The target was ribonuclease H from Bacteria candidate phyla, and the binder was a nanobody, numbered sequentially along its chain.

Target sequence: MIEYYTDGSASPNPGPGGFAVIKGGTPHILGSEDGETTNIRMEGLAIVAALEDAAGAPCQIRTDSEFWINVITRWAPGWEAKGWKKKGGEIKNLDIVQKVYPLYQDSQAELIWVRGHVGTELNELADEWANKAREGARI

Starting nanobody: EVQLQASGGGLVQAGGSLRLSCAASRSIDDFASMGWYRQAPGKQRELVASIWTEDYTEYPDSVKGRFAISRDNAENTVYLQMNSLKPEDTAVYYCNTELDDGREFWGQGTQVTVSS

Backbone model:
Amino acid sequence: MIEYYTDGSASPNPGPGGFAVIKGGTPHILGSEDGETTNIRMEGLAIVAALEDAAGAPCQIRTDSEFWINVITRWAPGWEAKGWKKKGGEIKNLDIVQKVYPLYQDSQAELIWVRGHVGTELNELADEWANKAREGARI
Amino acid sequence: EVQLQASGGGLVQAGGSLRLSCAASRSIDDFASMGWYRQAPGKQRELVASIWTEDYTEYPDSVKGRFAISRDNAENTVYLQMNSLKPEDTAVYYCNTELDDGREFWGQGTQVTVSS
């Protein structure tokens, strides 16, 4: 069973950002955004990267993002059924929502929420490397 | 099936406050979102607040900073706190819920009248 831990950050938020995917206990994928982004966007892109890396293989993806777990597993189905609309107007971060949700639907991934900042080693590693990705934006 | 009971409307002077309540017939944890809408005579119904999680709420500019939506899971109730009310806030207010599959349920309206 493939295990992923994902995290993303922007500092300032909004501002430059980075994300990390930890696979099997080691940093596997890093990404960065030199322009303006947000914590929420980077967290979502990390999950996209994990799903793409798994390429349909059974896996577990652990994230401290309740927002993205809710989007992917609870809210996106209804938004899709209504033509990507929600009450209150436009869906924020719809570009990422429309990428991550089909990847998840086609996947054998299980999304698992982990509480952030409570000493979970691999979640802390994902946070650390997300910050490193943000700070090492050369190249 | 979901039944919603809205209450708390009434007559209030401009600058005043009201708190609307929407009691649900089942656990509000079952809903993807809840919201408050209003409709004045001759106008389209418009959303004035939505809540997806306790940390994810949305408001149109016309009420932002004046209205606050909140939920009480123990009481299966969603609230709309309306402050600094204006005559243009006069409307029938409706609460709404949405299930994970997109089905929506609506409460009966409660009248809010703001006098100048």

The structures and binding outcomes described here were all predicted by computer, not measured.

## Round 1: G102 in CDR3

The nanobody edit G102→H was predicted to be severely damaging. In the starting design, the backbone of G102 formed a hydrogen bond with K82, in a helix of the target. With histidine there, the complex could not be modelled reliably, so no new contacts could be read. Glycine fits tight spaces and allows backbone angles that other residues resist, and a bulky ring may have crowded the helix or reshaped the loop. The starting design was kept.

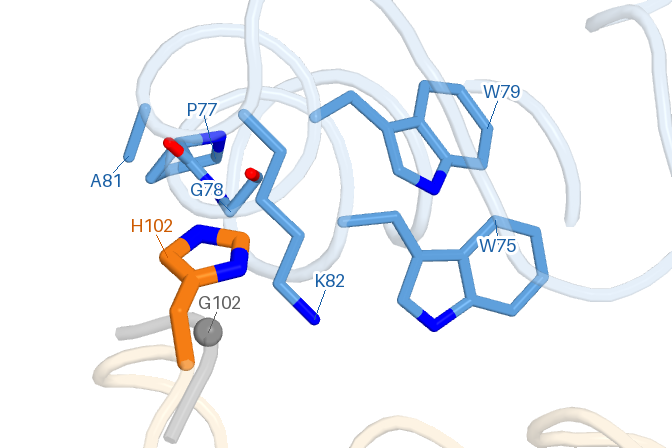
G102→H laid onto the earlier design's pose near target W75, P77, G78, W79, A81 and K82, with the old side chain in gray, the new one in orange and target residues in blue. Only one of the repeated predictions is pictured each time, with dashes for its possible hydrogen bonds; only those that persist from model to model count as bonds in the text.

## Round 2: D100 in CDR3

With D100→Q, the modelled interface improved greatly. The aspartate had rested against target R74 and formed a salt bridge with it. Glutamine gave up that charge pairing but still lay against R74, and its backbone now made a hydrogen bond to the backbone of target G78.

An exposed salt bridge can be worth little, because both charges must shed water to form it. The longer, neutral side chain may have let the loop settle better against the helix. This variant became the best design so far.

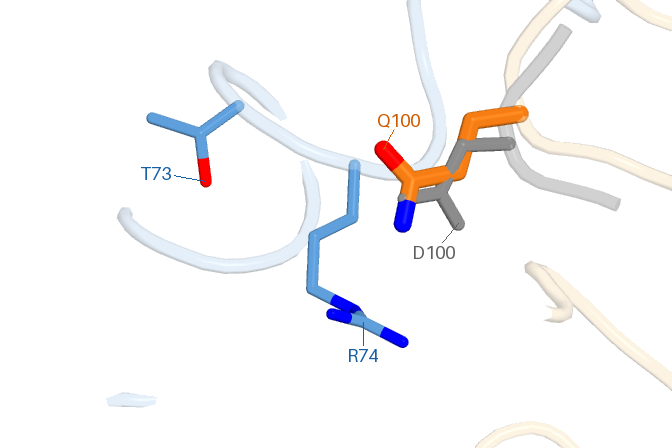
D100→Q beside target T73 and R74.

## Round 3: CDR1 and CDR3 together

The combination of D29→R, S33→V, N96→H and E104→R was predicted to destabilize the complex heavily. Beforehand, the backbone of D29 had bonded to target R74, S33 had touched target K87, N96 had hydrogen-bonded to that same lysine, and E104 had formed a salt bridge with target K82.

The variant had no dependable binding arrangement. Replacing two acidic residues with arginines beside positively charged target residues plausibly caused repulsion, though no single edit could be blamed. All four were discarded.

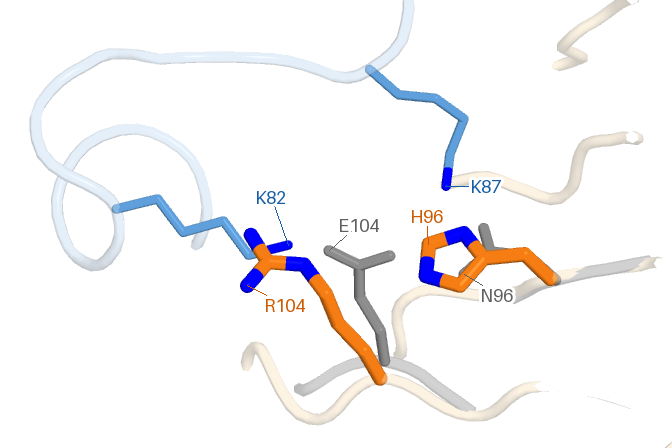
E104→R and N96→H laid onto the earlier design's pose, with target K82 and K87.

## Round 4: Q100 in CDR3

Q100→T made the modelled interface deteriorate sharply. Threonine nevertheless kept both the contact with target R74 and the backbone bond to target G78. Elsewhere, the nanobody's S33 lost its contact with target K87.

These small differences did not explain so large a drop, but they showed that the G78 bond alone was not enough. Threonine is short and branches next to the backbone, so it may have covered R74 less well. Glutamine stayed.

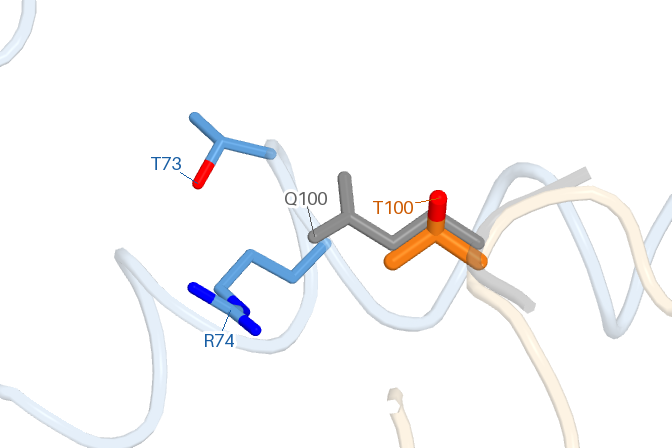
Q100→T beside target T73 and R74.

## Round 5: T53 in CDR2

A large destabilization of the complex was predicted for T53→I. The threonine had sat against target W75, whereas the isoleucine variant could not be placed on the target with any certainty. A greasier side chain might seem a natural partner for tryptophan, but it needs room. The extra bulk, or the loss of the hydroxyl, may have disturbed a close fit, and the edit was dropped.

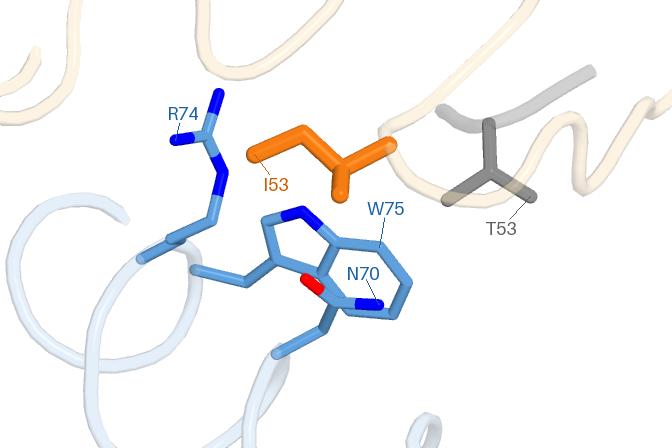
T53→I laid onto the earlier design's pose, with target N70, R74 and W75.

## Round 6: Q100 and serine

Q100→S was predicted to be highly damaging. Where glutamine had lain along target R74 and bonded through its backbone to G78, serine left no trustworthy model to inspect. Aspartate, threonine and serine had now all fared much worse than glutamine. Since all three are shorter, reach seemed to matter at this position, and Q100 was retained.

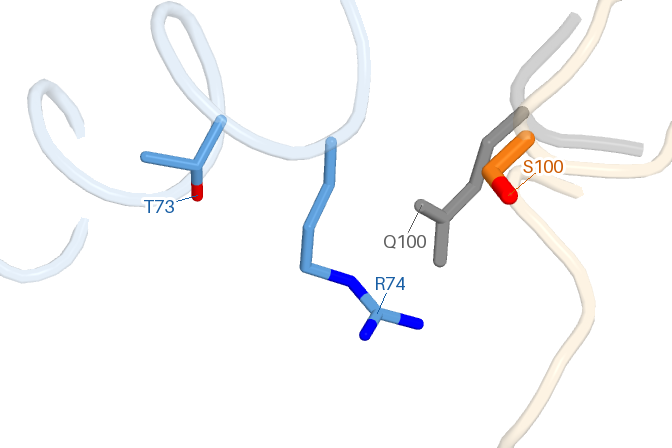
Q100→S laid onto the earlier design's pose, with target T73 and R74.

## Round 7: edits in all three CDRs

When G35→R, W52→G, G102→H and E104→D were applied together, the modelled interface deteriorated drastically. G35 had only grazed target K87, but W52 had fitted against target W75, W79, K86 and K87. G102 and E104 had both engaged target K82.

No credible complex emerged. Stripping away the tryptophan ring and adding a positive charge near K87 were both likely liabilities, and G102→H had already been heavily penalized alone. The milder E104→D could not be judged in such company. None was carried forward.

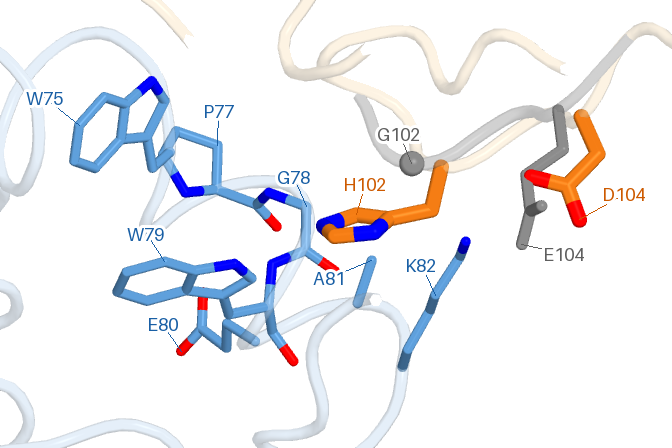
G102→H and E104→D laid onto the earlier design's pose, with target W75 and P77 through K82.

## Round 8: S33 in CDR1

The single edit S33→D was predicted to destabilize the complex strongly. Serine had touched target K87, and an aspartate might have been expected to pair with that lysine, yet the variant's position on the target was left unresolved.

The nanobody's E98 had formed a salt bridge with K87 from the start. A second carboxylate may have repelled it, or been too large and too costly to bury. Serine was kept.

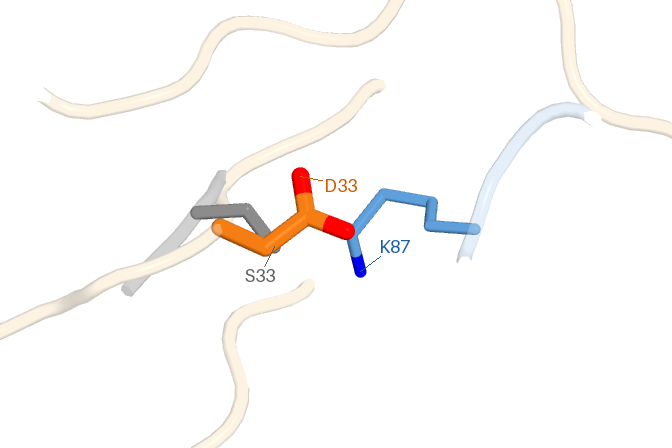
S33→D laid onto the earlier design's pose, with target K87.

## Round 9: CDR2 and G102

W52→F, Y56→R, E58→I and G102→S were predicted to be very damaging as a set. W52 and Y56 had both leaned on target W75, E58 had formed a salt bridge with target K86, and the G102 backbone had bonded to target K82.

The new contacts were unknown, because the model of the complex was too uncertain. The edits reduced the aromatic surface facing W75 and made the region near K86 more positive, either of which could have contributed. The best design so far was unchanged.

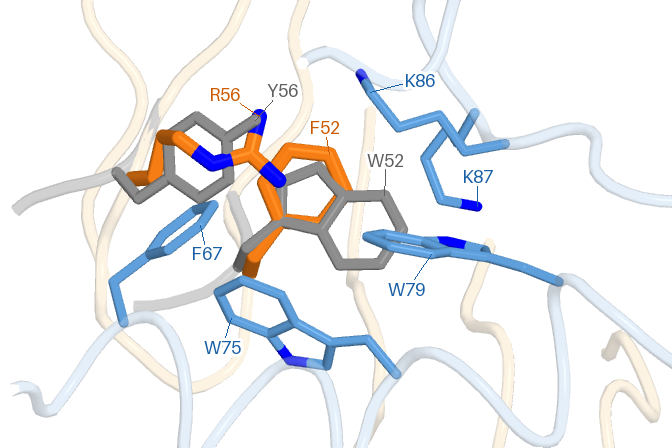
W52→F and Y56→R laid onto the earlier design's pose, with target F67, W75, W79, K86 and K87.

## Round 10: M34 in CDR1

M34→E was predicted to be advantageous. Methionine and glutamate each made only marginal contact with target K87, and the one gain lay elsewhere, where the nanobody's E58 came to rest against target G88.

The contacts offered no clear explanation. Added negative charge might have suited the nearby target lysines, or the edit might have shifted the loops a little. This position usually points into a nanobody's core, so its effect on folding would deserve checking. E34 joined Q100 in the best design so far.

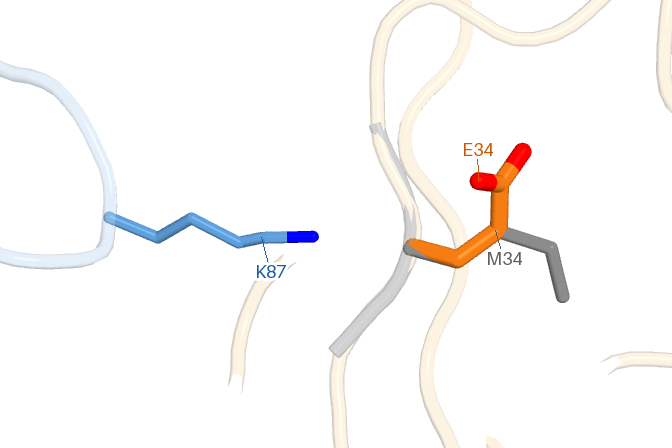
M34→E near target K87.

## Round 11: W52 in CDR2

The modelled interface deteriorated with W52→F. Phenylalanine preserved the contacts with target W75, K86 and K87 but no longer reached W79. The nanobody's S33 also lost its hydrogen bond and contact with K87, and E58 left target G88.

A new bond from the backbone of the nanobody's A32 to W75 did not make up for this, and its R71 came close to the like-charged target R74. The smaller ring appeared to let the whole interface shift, so tryptophan was retained.

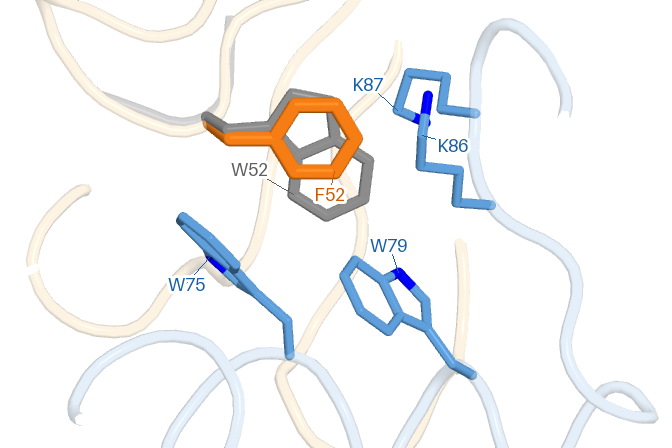
W52→F among target W75, W79, K86 and K87.

## Round 12: CDR1 with E98 and D101

Together, F31→Y, S33→K, E98→L and D101→Q were predicted to destabilize the complex severely. The F31 backbone had bonded to target R74, S33 had hydrogen-bonded to target K87, and E98 had formed salt bridges with both K82 and K87. D101 had merely brushed target G78 and A81.

The variant gave no convincing binding geometry. Removing the acid that paired with K87 while placing another lysine beside it was a likely cause, although neither edit was tested alone. The set was rejected.

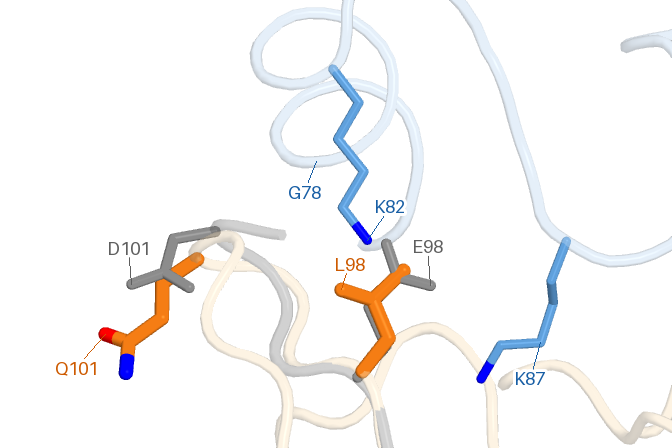
D101→Q and E98→L laid onto the earlier design's pose, with target G78, K82 and K87.

## Round 13: D29, T53, Y56 and D101

The modelled interface deteriorated steeply under D29→S, T53→L, Y56→Q and D101→P. T53 and Y56 had both contacted target W75, the D29 backbone had bonded to target R74, and D101 had sat at the fringe near target G78 and A81.

Nothing firm could be said about the variant's contacts. Leucine may have crowded position 53, as suspected for isoleucine, while glutamine removed an aromatic partner of W75 and proline constrained CDR3. Their effects could not be separated, and none was adopted.

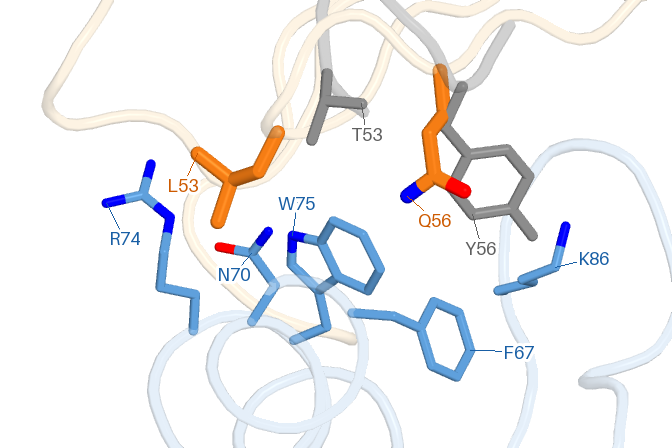
Y56→Q and T53→L laid onto the earlier design's pose, with target F67, N70, R74, W75 and K86.

## Round 14: Y56 in CDR2

Y56→F was predicted to be tolerated, with essentially no change. Phenylalanine lay against target W75 as tyrosine had, which suggested that the ring made the contact and the hydroxyl added little. With nothing gained, the best design so far kept Y56.

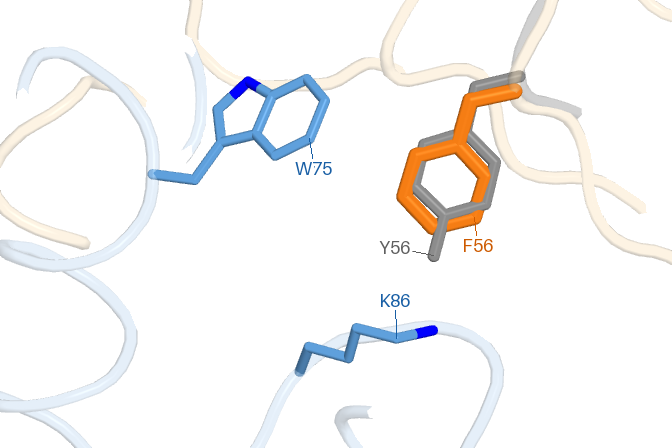
Y56→F beside target W75 and K86.

## Round 15: F31, S50, Y56 and Q100

The edits F31→L, S50→A, Y56→F and Q100→M were jointly predicted to stabilize the complex. L31 kept the hydrogen bond to target R74, which came from the backbone and needed no particular side chain. A50 touched target K87 as serine had, and F56 now reached target F67 as well as W75. M100 preserved the R74 contact and the backbone bond to G78, consistent with a preference for a long, uncharged side chain. The nanobody's E104 lay less snugly against target K82 but kept its salt bridge.

Since Y56→F had been neutral alone and the other edits were never isolated, the gain belonged to the combination. All four were carried forward.

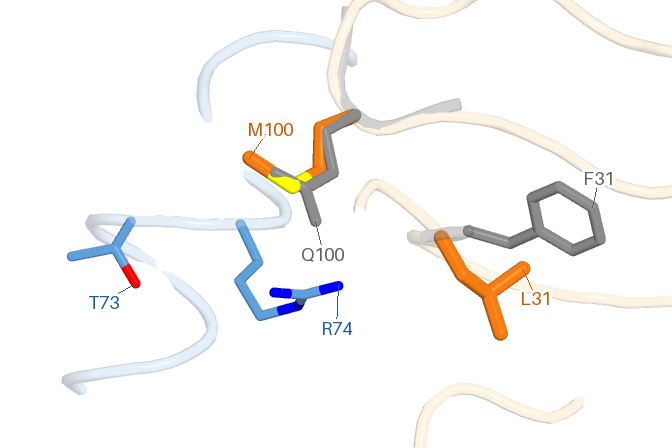
Q100→M and F31→L beside target T73 and R74.

## What the predictions favor

The overall best design came from round 15 and differed from the start by F31→L, M34→E, S50→A, Y56→F and D100→M. Its complex was modelled with confidence and was predicted to be far more favorable than the starting one.

Final nanobody: EVQLQASGGGLVQAGGSLRLSCAASRSIDDLASEGWYRQAPGKQRELVAAIWTEDFTEYPDSVKGRFAISRDNAENTVYLQMNSLKPEDTAVYYCNTELMDGREFWGQGTQVTVSS

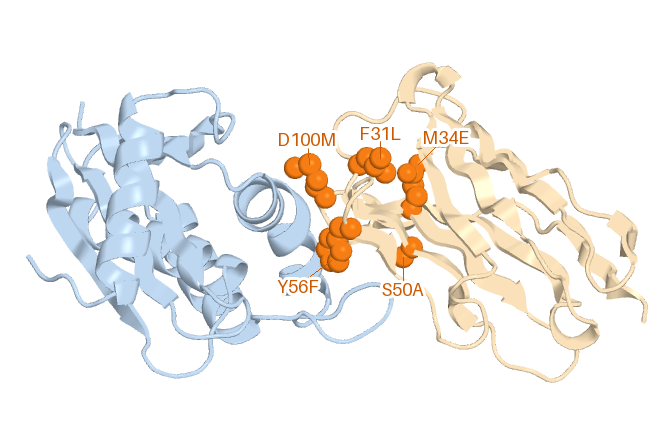
The whole final complex, with the target in pale blue, the nanobody in pale orange and the side chains that differ from the start as orange spheres.

Against the target's aromatic patch at F67 and W75, the predictions favored tryptophan at nanobody position 52, a small threonine at 53 and an aromatic ring at 56. Beside target R74, they favored a long, neutral residue such as glutamine or methionine at 100. Backbone bonds from positions 29 and 31 to R74, from 32 to W75, from 100 to G78 and from 102 to K82 completed the hold on the helix.

The target's lysines were met by glutamates: E58 for K86, E98 for K82 and K87, and E104 for K82. These were never changed singly, so their individual worth remained an inference. K87 also took hydrogen bonds from S33 and N96 and lay against A50 and the framework residues Y37 and L47. Glutamate at 34 was favored for reasons that stayed unclear.

The predictions argued against short side chains at 100, a smaller ring at 52, and added bulk at 53 or 102. New positive charges facing the target appeared only in combinations that fared badly. Negative charge was no general remedy either, since aspartate was disfavored at both 33 and 100 despite a basic target residue right beside it.